# Reading a minibinder interface on arsenate reductase ArsC

Our target is the arsenate reductase ArsC from Desulfocapsaceae, possibly a single domain of it, and we start from a 90-residue minibinder.

Target: MLDVLIVSDYNFGKNMIAKAYLKALGSDYFTVECAGFEPGPLNPLVTIIMKLDGFDLSNCDSPCSVFDLFEKGKRYDIVITICSKRLDEKCPDFPGQLLRLHWGHSDPDKIVESRIDRIQQTRIMRDGIKTEVINFIKAYREGEFSELR

Starting binder: SDPDSPYRLSARERDGRIRIRVTNDGNTVFILVRRRLPRRFDPLYVYSNSSGGTARLRPRRPGLYEVVAVVITRDGEIHRLRETVRARRR

Predicted complex (target, then binder):
């Protein structure tokens, strides 16, 4: 089992989305934890969209700060950042880290006037993260990250 | 690399950064970067951009870097491309 840390800003819950799919689809390979750069409340639209795909995030605790985990000497084999490049550059290298992965997904931060449009943009973000997780697992299984095997 | 591949990979160093571009038609792309060392391994850095096919990184040490692009099509085909690039001292 490889220990995975998924790090994002907290406001859009991208780390929790990725964790949910990676746990559900990759549990034979990975143990998954989340962290944030700055703690904050989970976007309620993320809770709604994930419930529609069978995941209940309504009772999840806020992830720890990635910096607190590093100061505590935590070890991870794989560190995944879902954030801007500027924030990715701030994420520390953890002891034992074999793979560092940056996912440069856009936030649903466009100005929209209706709740339905915001829901649709959140679904697009969720679907992009889901696809990325599926393809990450596929690449892992096909030996594309040979240093992990 | 596959000479019949419809995808192209470039990697260039400029201003202390490595800029990487992969032909991408909406496919998933993993851009894997590793410094070549004779006696030890750096961590494998992977950049993923499901829509862009570009990456920019600031290498931590000067030296020769291997870059591999893994392109996964919607049909599940995997295409691999390789390049090398030298990072200069800053």
């Amino acid at each position: 089992m490889l220990d995975v840390l998924i790090v994002s800003d907290y406001n859009f819950g991208k780390n929790m989305i990725a964790k949910a799919y990676l746990k559900a689809l990759g549990s034979d390979y990975f143990t998954v934890e989340c962290a944030g750069f700055e703690p904050g409340p989970l976007n309620p639209l993320v809770t709604i969209i994930m419930k529609l795909d069978g995941f209940d995030l309504s009772n999840c605790d806020s992830p720890c700060s990635v910096f607190d985990l590093f100061e505590k000497g935590k070890r991870y084999d794989i560190v995944i950042t879902i954030c801007s490049k500027r924030l990715d550059e701030k994420c520390p290298d953890f002891p034992g880290q074999l793979l560092r992965l940056h996912w440069g997904h856009s936030d649903p931060d466009k100005i929209v006037e209706s709740r339905i449009d915001r829901i649709q943009q959140t679904r697009i973000m969720r679907d992009g993260i889901k696809t990325e997780v599926i393809n990450f697992i596929k690449a892992y299984r096909e030996g594309e990250f040979s240093e992990l095997r | 690399s596959d000479p019949d591949s419809p995808y192209r990979l470039s990697a260039r160093e400029r201003d202390g950064r490595i800029r990487i571009r992969v032909t991408n038609d909406g496919n998933t792309v993993f851009i894997l970067v590793r410094r070549r060392l004779p006696r030890r391994f750096d961590p494998l850095y992977v950049y993923s951009n499901s829509s862009g096919g570009t990456a920019r990184l600031r290498p931590r040490r000067p030296g020769l870097y291997e870059v591999v692009a893994v392109v996964i099509t919607r049909d599940g085909e995997i295409h691999r491309l390789r390049e090398t690039v030298r990072a200069r001292r800053r």

The binder lays its fourth strand, L44 to S48, alongside the target's L98 to G104, pairing backbone with backbone. Next door, the binder's F30 reaches a largely hydrophobic patch, while its R34, R60 and R80 meet acidic target residues.

Every structure and every change in binding here is computed, not measured. Each round mutates the best design so far, which we call the template. Mutated residues are always the binder's, and the partners they touch are the target's.

## 1. Y47L

We begin on the pairing strand, where Y47 rests against H102, and substitute leucine. Computed binding goes down sharply. Leucine only grazes the histidine, which suggests that a flat aromatic ring covers it better than a branched chain does.

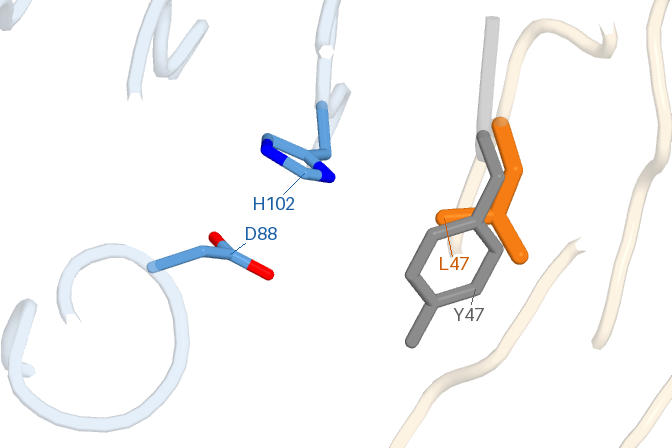
Y47L near target D88 and H102, with the old side chain gray, the new one orange and target residues blue. These views use one predicted model apiece and draw its polar contacts as dashes; some don't hold up in repeat predictions, and the text doesn't count them.

## 2. F30T

On the third strand, F30 touches L101, N135, F136, A139 and F145. With threonine in its place, the design ranks far worse and cannot be placed reliably on the target. A small, polar side chain probably leaves this patch unfilled.

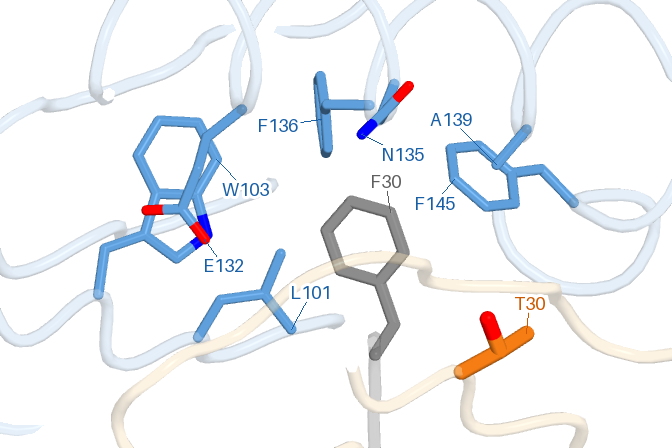
F30T with target L101, N135, F136, A139 and F145.

## 3. V29I and Y47F

Now V29, which has no consistent target contact, becomes isoleucine, and Y47, over H102, becomes phenylalanine. The modelled interface improves, and both mutations enter the template.

F47 keeps a ring on H102, while I29 still has no regular partner. The binder loop holding F41 and P43 gains contacts around G96 to L98. The hydroxyl looks dispensable, but we cannot credit either mutation separately.

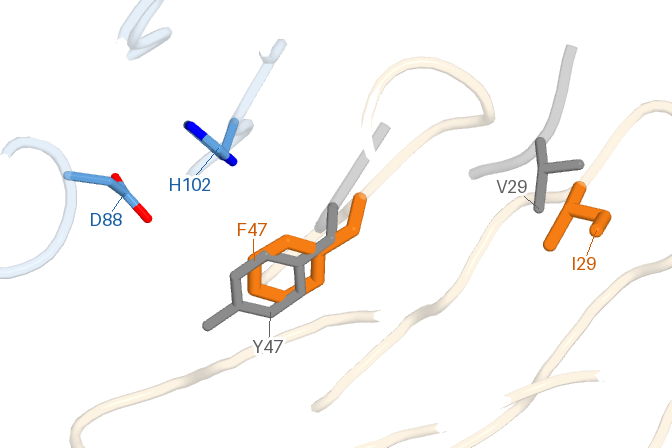
Y47F and V29I, with target D88 and H102.

## 4. F41L

In that loop, F41 lies against P95 and G96. We change it to leucine, and the design ranks about the same, so the template keeps phenylalanine. L41 merely brushes F94, P95 and Q97, so close contact here appears to add little.

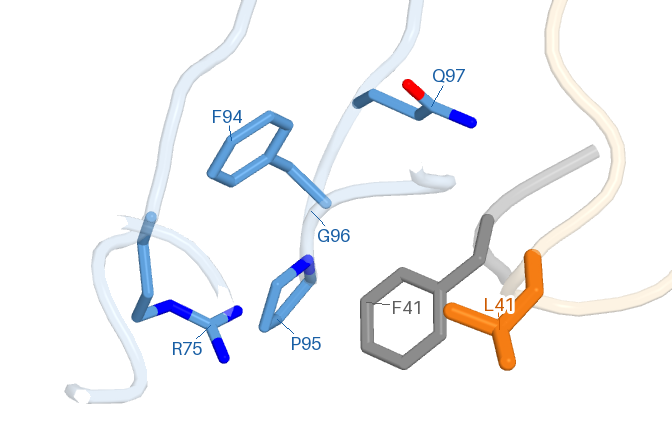
F41L beside target F94, P95, G96 and Q97.

## 5. R34Y and R40K

In the template, R34 on the third strand touches L148 and sits near the like-charged R149, while the loop residue R40 lies near R75. They become tyrosine and lysine, respectively. The modelled interface deteriorates badly.

Y34 meets E147, K40 has no lasting contact, and the binder shifts, losing a salt bridge from its R17 to the target's E89. That shift may matter, but we cannot say which mutation is responsible.

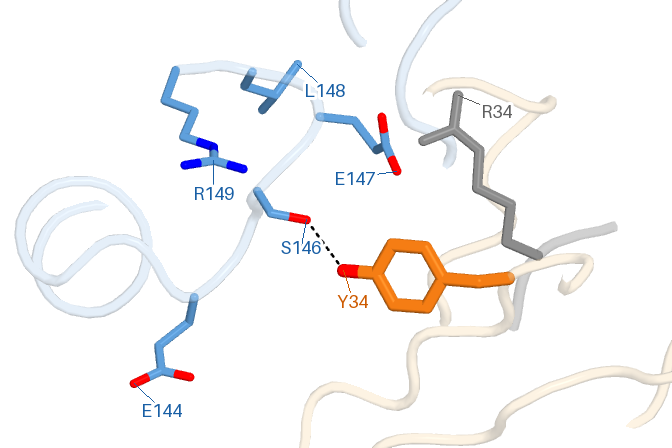
R34Y with target E144, E147, L148 and R149.

## 6. P43E

Just before the pairing strand, P43 nestles against Q97, L98, L99 and R100. What happens with glutamate? Computed binding goes down steeply, and no dependable pose emerges. Proline's rigid ring may shape the approach to the strand, and a flexible, charged side chain probably suits the nearby leucines poorly.

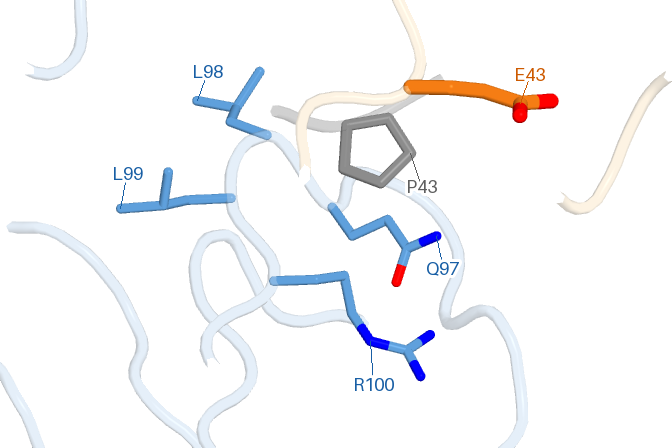
P43E laid onto the earlier design's pose, with target Q97 to R100.

## 7. V46A

Midway along the pairing strand, V46 makes backbone hydrogen bonds to R100 and H102 and touches L101 and F145. We trim it to alanine. Computed binding goes up, and A46 joins the template.

Alanine keeps all those contacts, while the binder's S48 gains a backbone bond to H102 and its F30 reaches F145. Less bulk may let the strands settle together more closely.

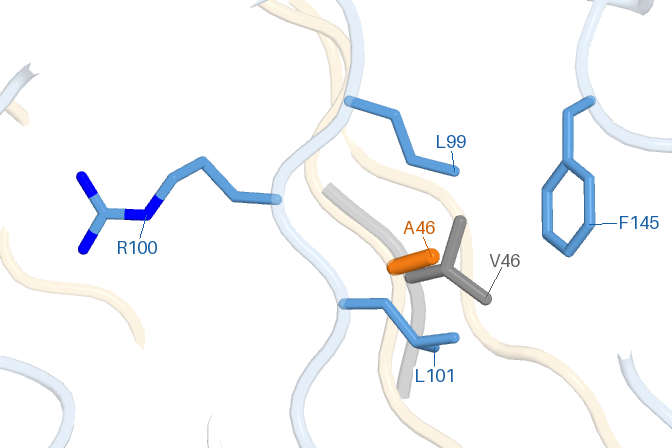
V46A among target L99, R100, L101 and F145.

## 8. Y45R

Its neighbor Y45 leans on R100, and we replace it with arginine. This design ranks better and becomes the template.

R45 still lies along R100, despite their like charges, and adds a salt bridge to D88. The pose shifts too, bringing the binder's F30 onto L101 and F136. The new charge pair plausibly outweighs the repulsion, though the repositioning may also contribute.

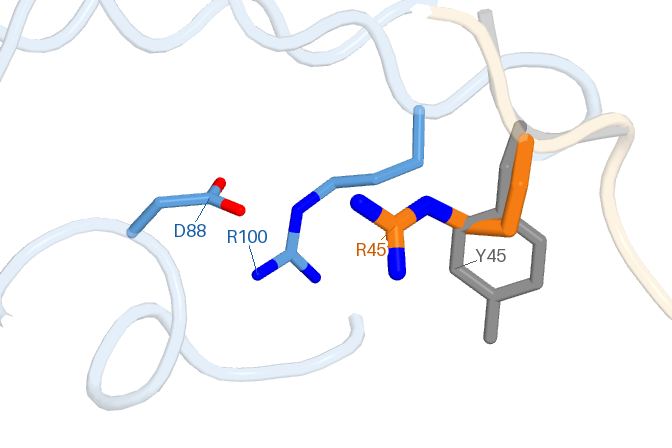
Y45R with target D88 and R100.

## 9. R45V and N49H

Here R45, the partner of D88, becomes valine. N49, just past the strand and hydrogen-bonded to H105 and E132, becomes histidine. The design ranks much worse.

V45 touches L99 and R100 but cannot form the salt bridge. H49 touches G104 and keeps the bond to E132, while losing the one to H105. The missing bridge is a reasonable suspect, although the two effects are entangled.

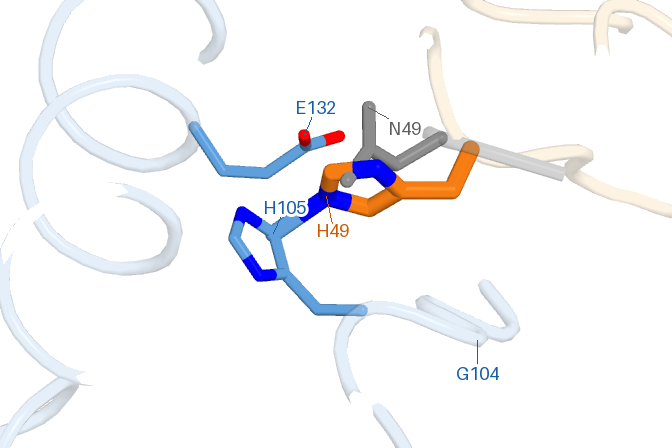
N49H with target G104, H105 and E132.

## 10. N49G

Next, glycine removes the side chain of N49, the partner of H105 and E132. Computed binding is essentially unchanged, and the template stands. G49 only skims W103, G104 and E132, so asparagine's hydrogen bonds seem to contribute little overall. Histidine could still have done harm through its bulk.

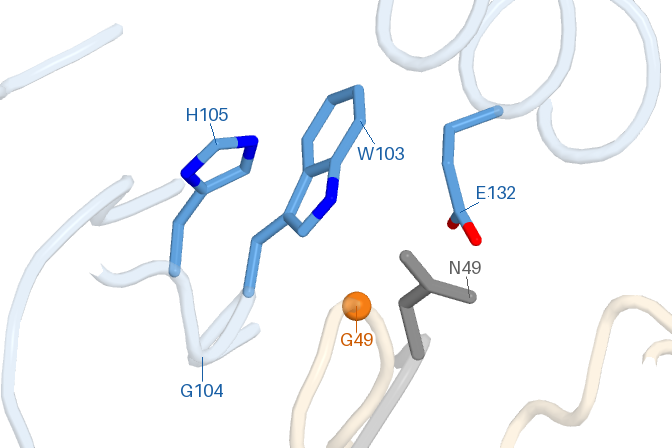
N49G near target W103, G104, H105 and E132.

## 11. A46W

We return to A46, which touches L101 and pairs with the backbone of R100 and H102, and put in tryptophan. The modelled interface deteriorates severely.

Those backbone bonds disappear, and W46 makes only glancing contact with L98, L99, R100 and F145. The large ring probably props the strands apart, consistent with alanine outranking valine.

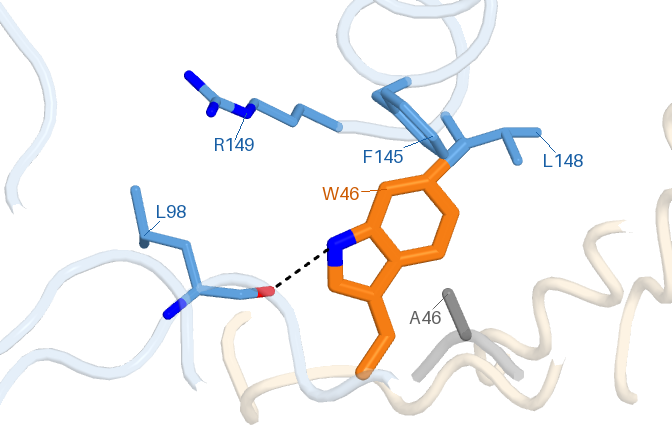
A46W with the old binder laid onto the new pose, showing target L98, F145, L148 and R149.

## 12. R60K

The loop residue R60 forms a salt bridge with D93. With lysine there, the ranking holds level, and we keep arginine. K60 makes the same bridge, so either positive side chain seems adequate.

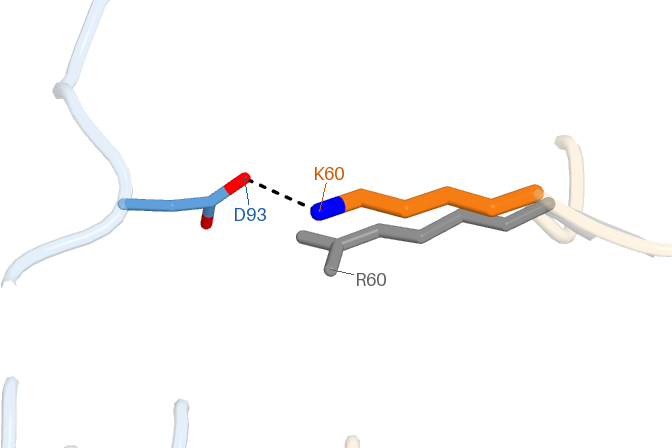
R60K with target D93.

## 13. L44R and I72L

L44 opens the pairing strand, bonding to the backbone of L98 and R100 and touching L99, F145 and E147. I72, on the sixth strand, lies against N135 and K138. We make them arginine and leucine, respectively, and computed binding goes down a long way.

L72 keeps both partners. R44 retains the backbone bonds but loses leucine's side-chain contacts, which makes position 44 the likelier culprit without proving it.

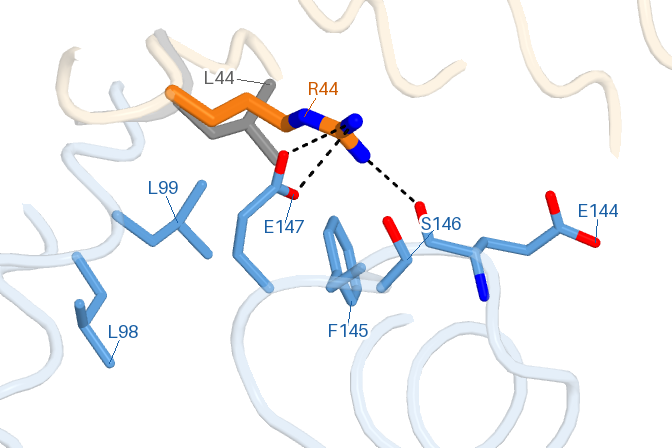
L44R with target L98, L99, F145 and E147.

## 14. L44R

Now we make L44R alone, again replacing the leucine that meets L99, F145 and E147. The design ranks worse, though less drastically than with both mutations.

This time R44 holds no stable contact with the target. Arginine is therefore unfavorable by itself, probably because L99 and F145 prefer a nonpolar neighbor. I72L may have deepened the earlier loss.

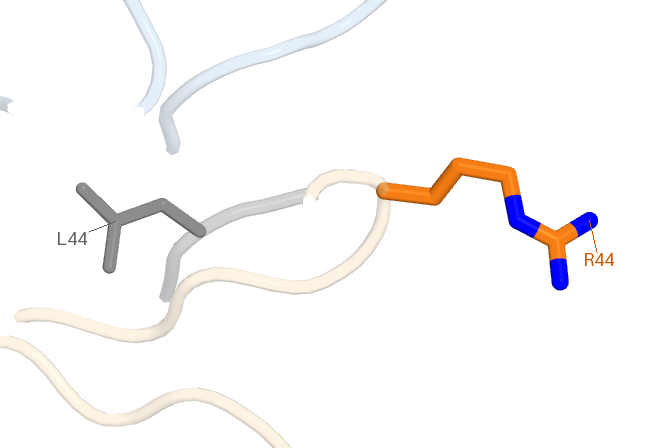
L44R with the old binder laid onto the new pose and no target residue near enough to draw.

## 15. S48K

At the strand's other end, S48 pairs with the backbone of H102 and G104 and hydrogen-bonds to E132. We try lysine, and the modelled interface deteriorates.

Yet K48 keeps the pairing, touches W103 and forms a salt bridge with E132. Those contacts do not explain the loss. The binder's N49 does slip away from close contact with E132, so crowding is one possibility.

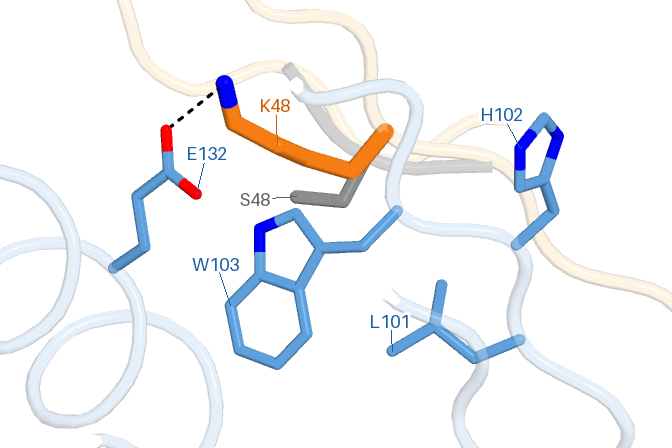
S48K with target L101, H102, W103 and E132.

## 16. A46L and G76L

We put leucine at both A46, beside L101, and G76, a seventh-strand residue that scarcely reaches K138. Computed binding goes down markedly.

L46 keeps its backbone bonds and adds F145, and L76 settles against K138. However, the binder's L44 loses F145, and its P43 loses L98. Bulk at 46 may be displacing these neighbors, in line with the other substitutions there, but G76L could share the blame.

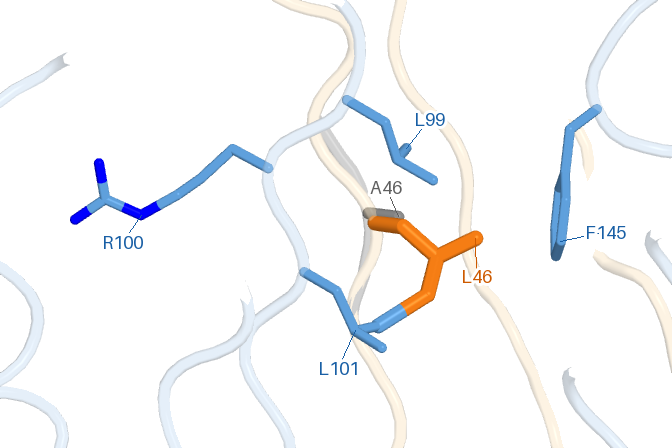
A46L among target L99, R100, L101 and F145.

## What this target wants

The best design is the template from round 8, carrying V29I, Y45R, V46A and Y47F. It ranks far better than the start, and its interface is predicted with confidence.

Final binder: SDPDSPYRLSARERDGRIRIRVTNDGNTIFILVRRRLPRRFDPLRAFSNSSGGTARLRPRRPGLYEVVAVVITRDGEIHRLRETVRARRR

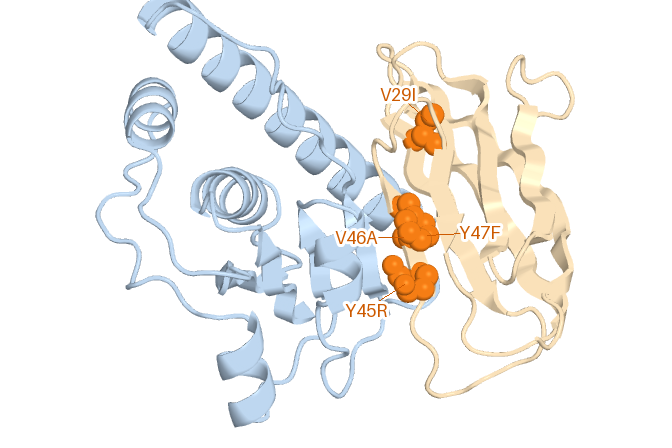
The final complex, with the target pale blue, the binder pale orange and the side chains that differ from the start as orange spheres.

The predictions favor a binder strand paired closely with the target's L98 to G104. Leading into it, they favor proline at binder position 43. Along it, they favor a nonpolar leucine at 44, arginine at 45 to reach D88, a small alanine at 46, an aromatic ring at 47 over H102, and a compact serine at 48 beside E132. Next to the strand, phenylalanine at 30 covers the target's patch around L101, F136 and A139.

There is more latitude in the binder's loops, where leucine at 41, glycine at 49 and lysine at 60 each leave computed binding about level. The changes to avoid are bulk at 46, loss of the rings at 30 or 47, glutamate at 43, and long, positively charged side chains at 44 or 48, even where they offer a new salt bridge.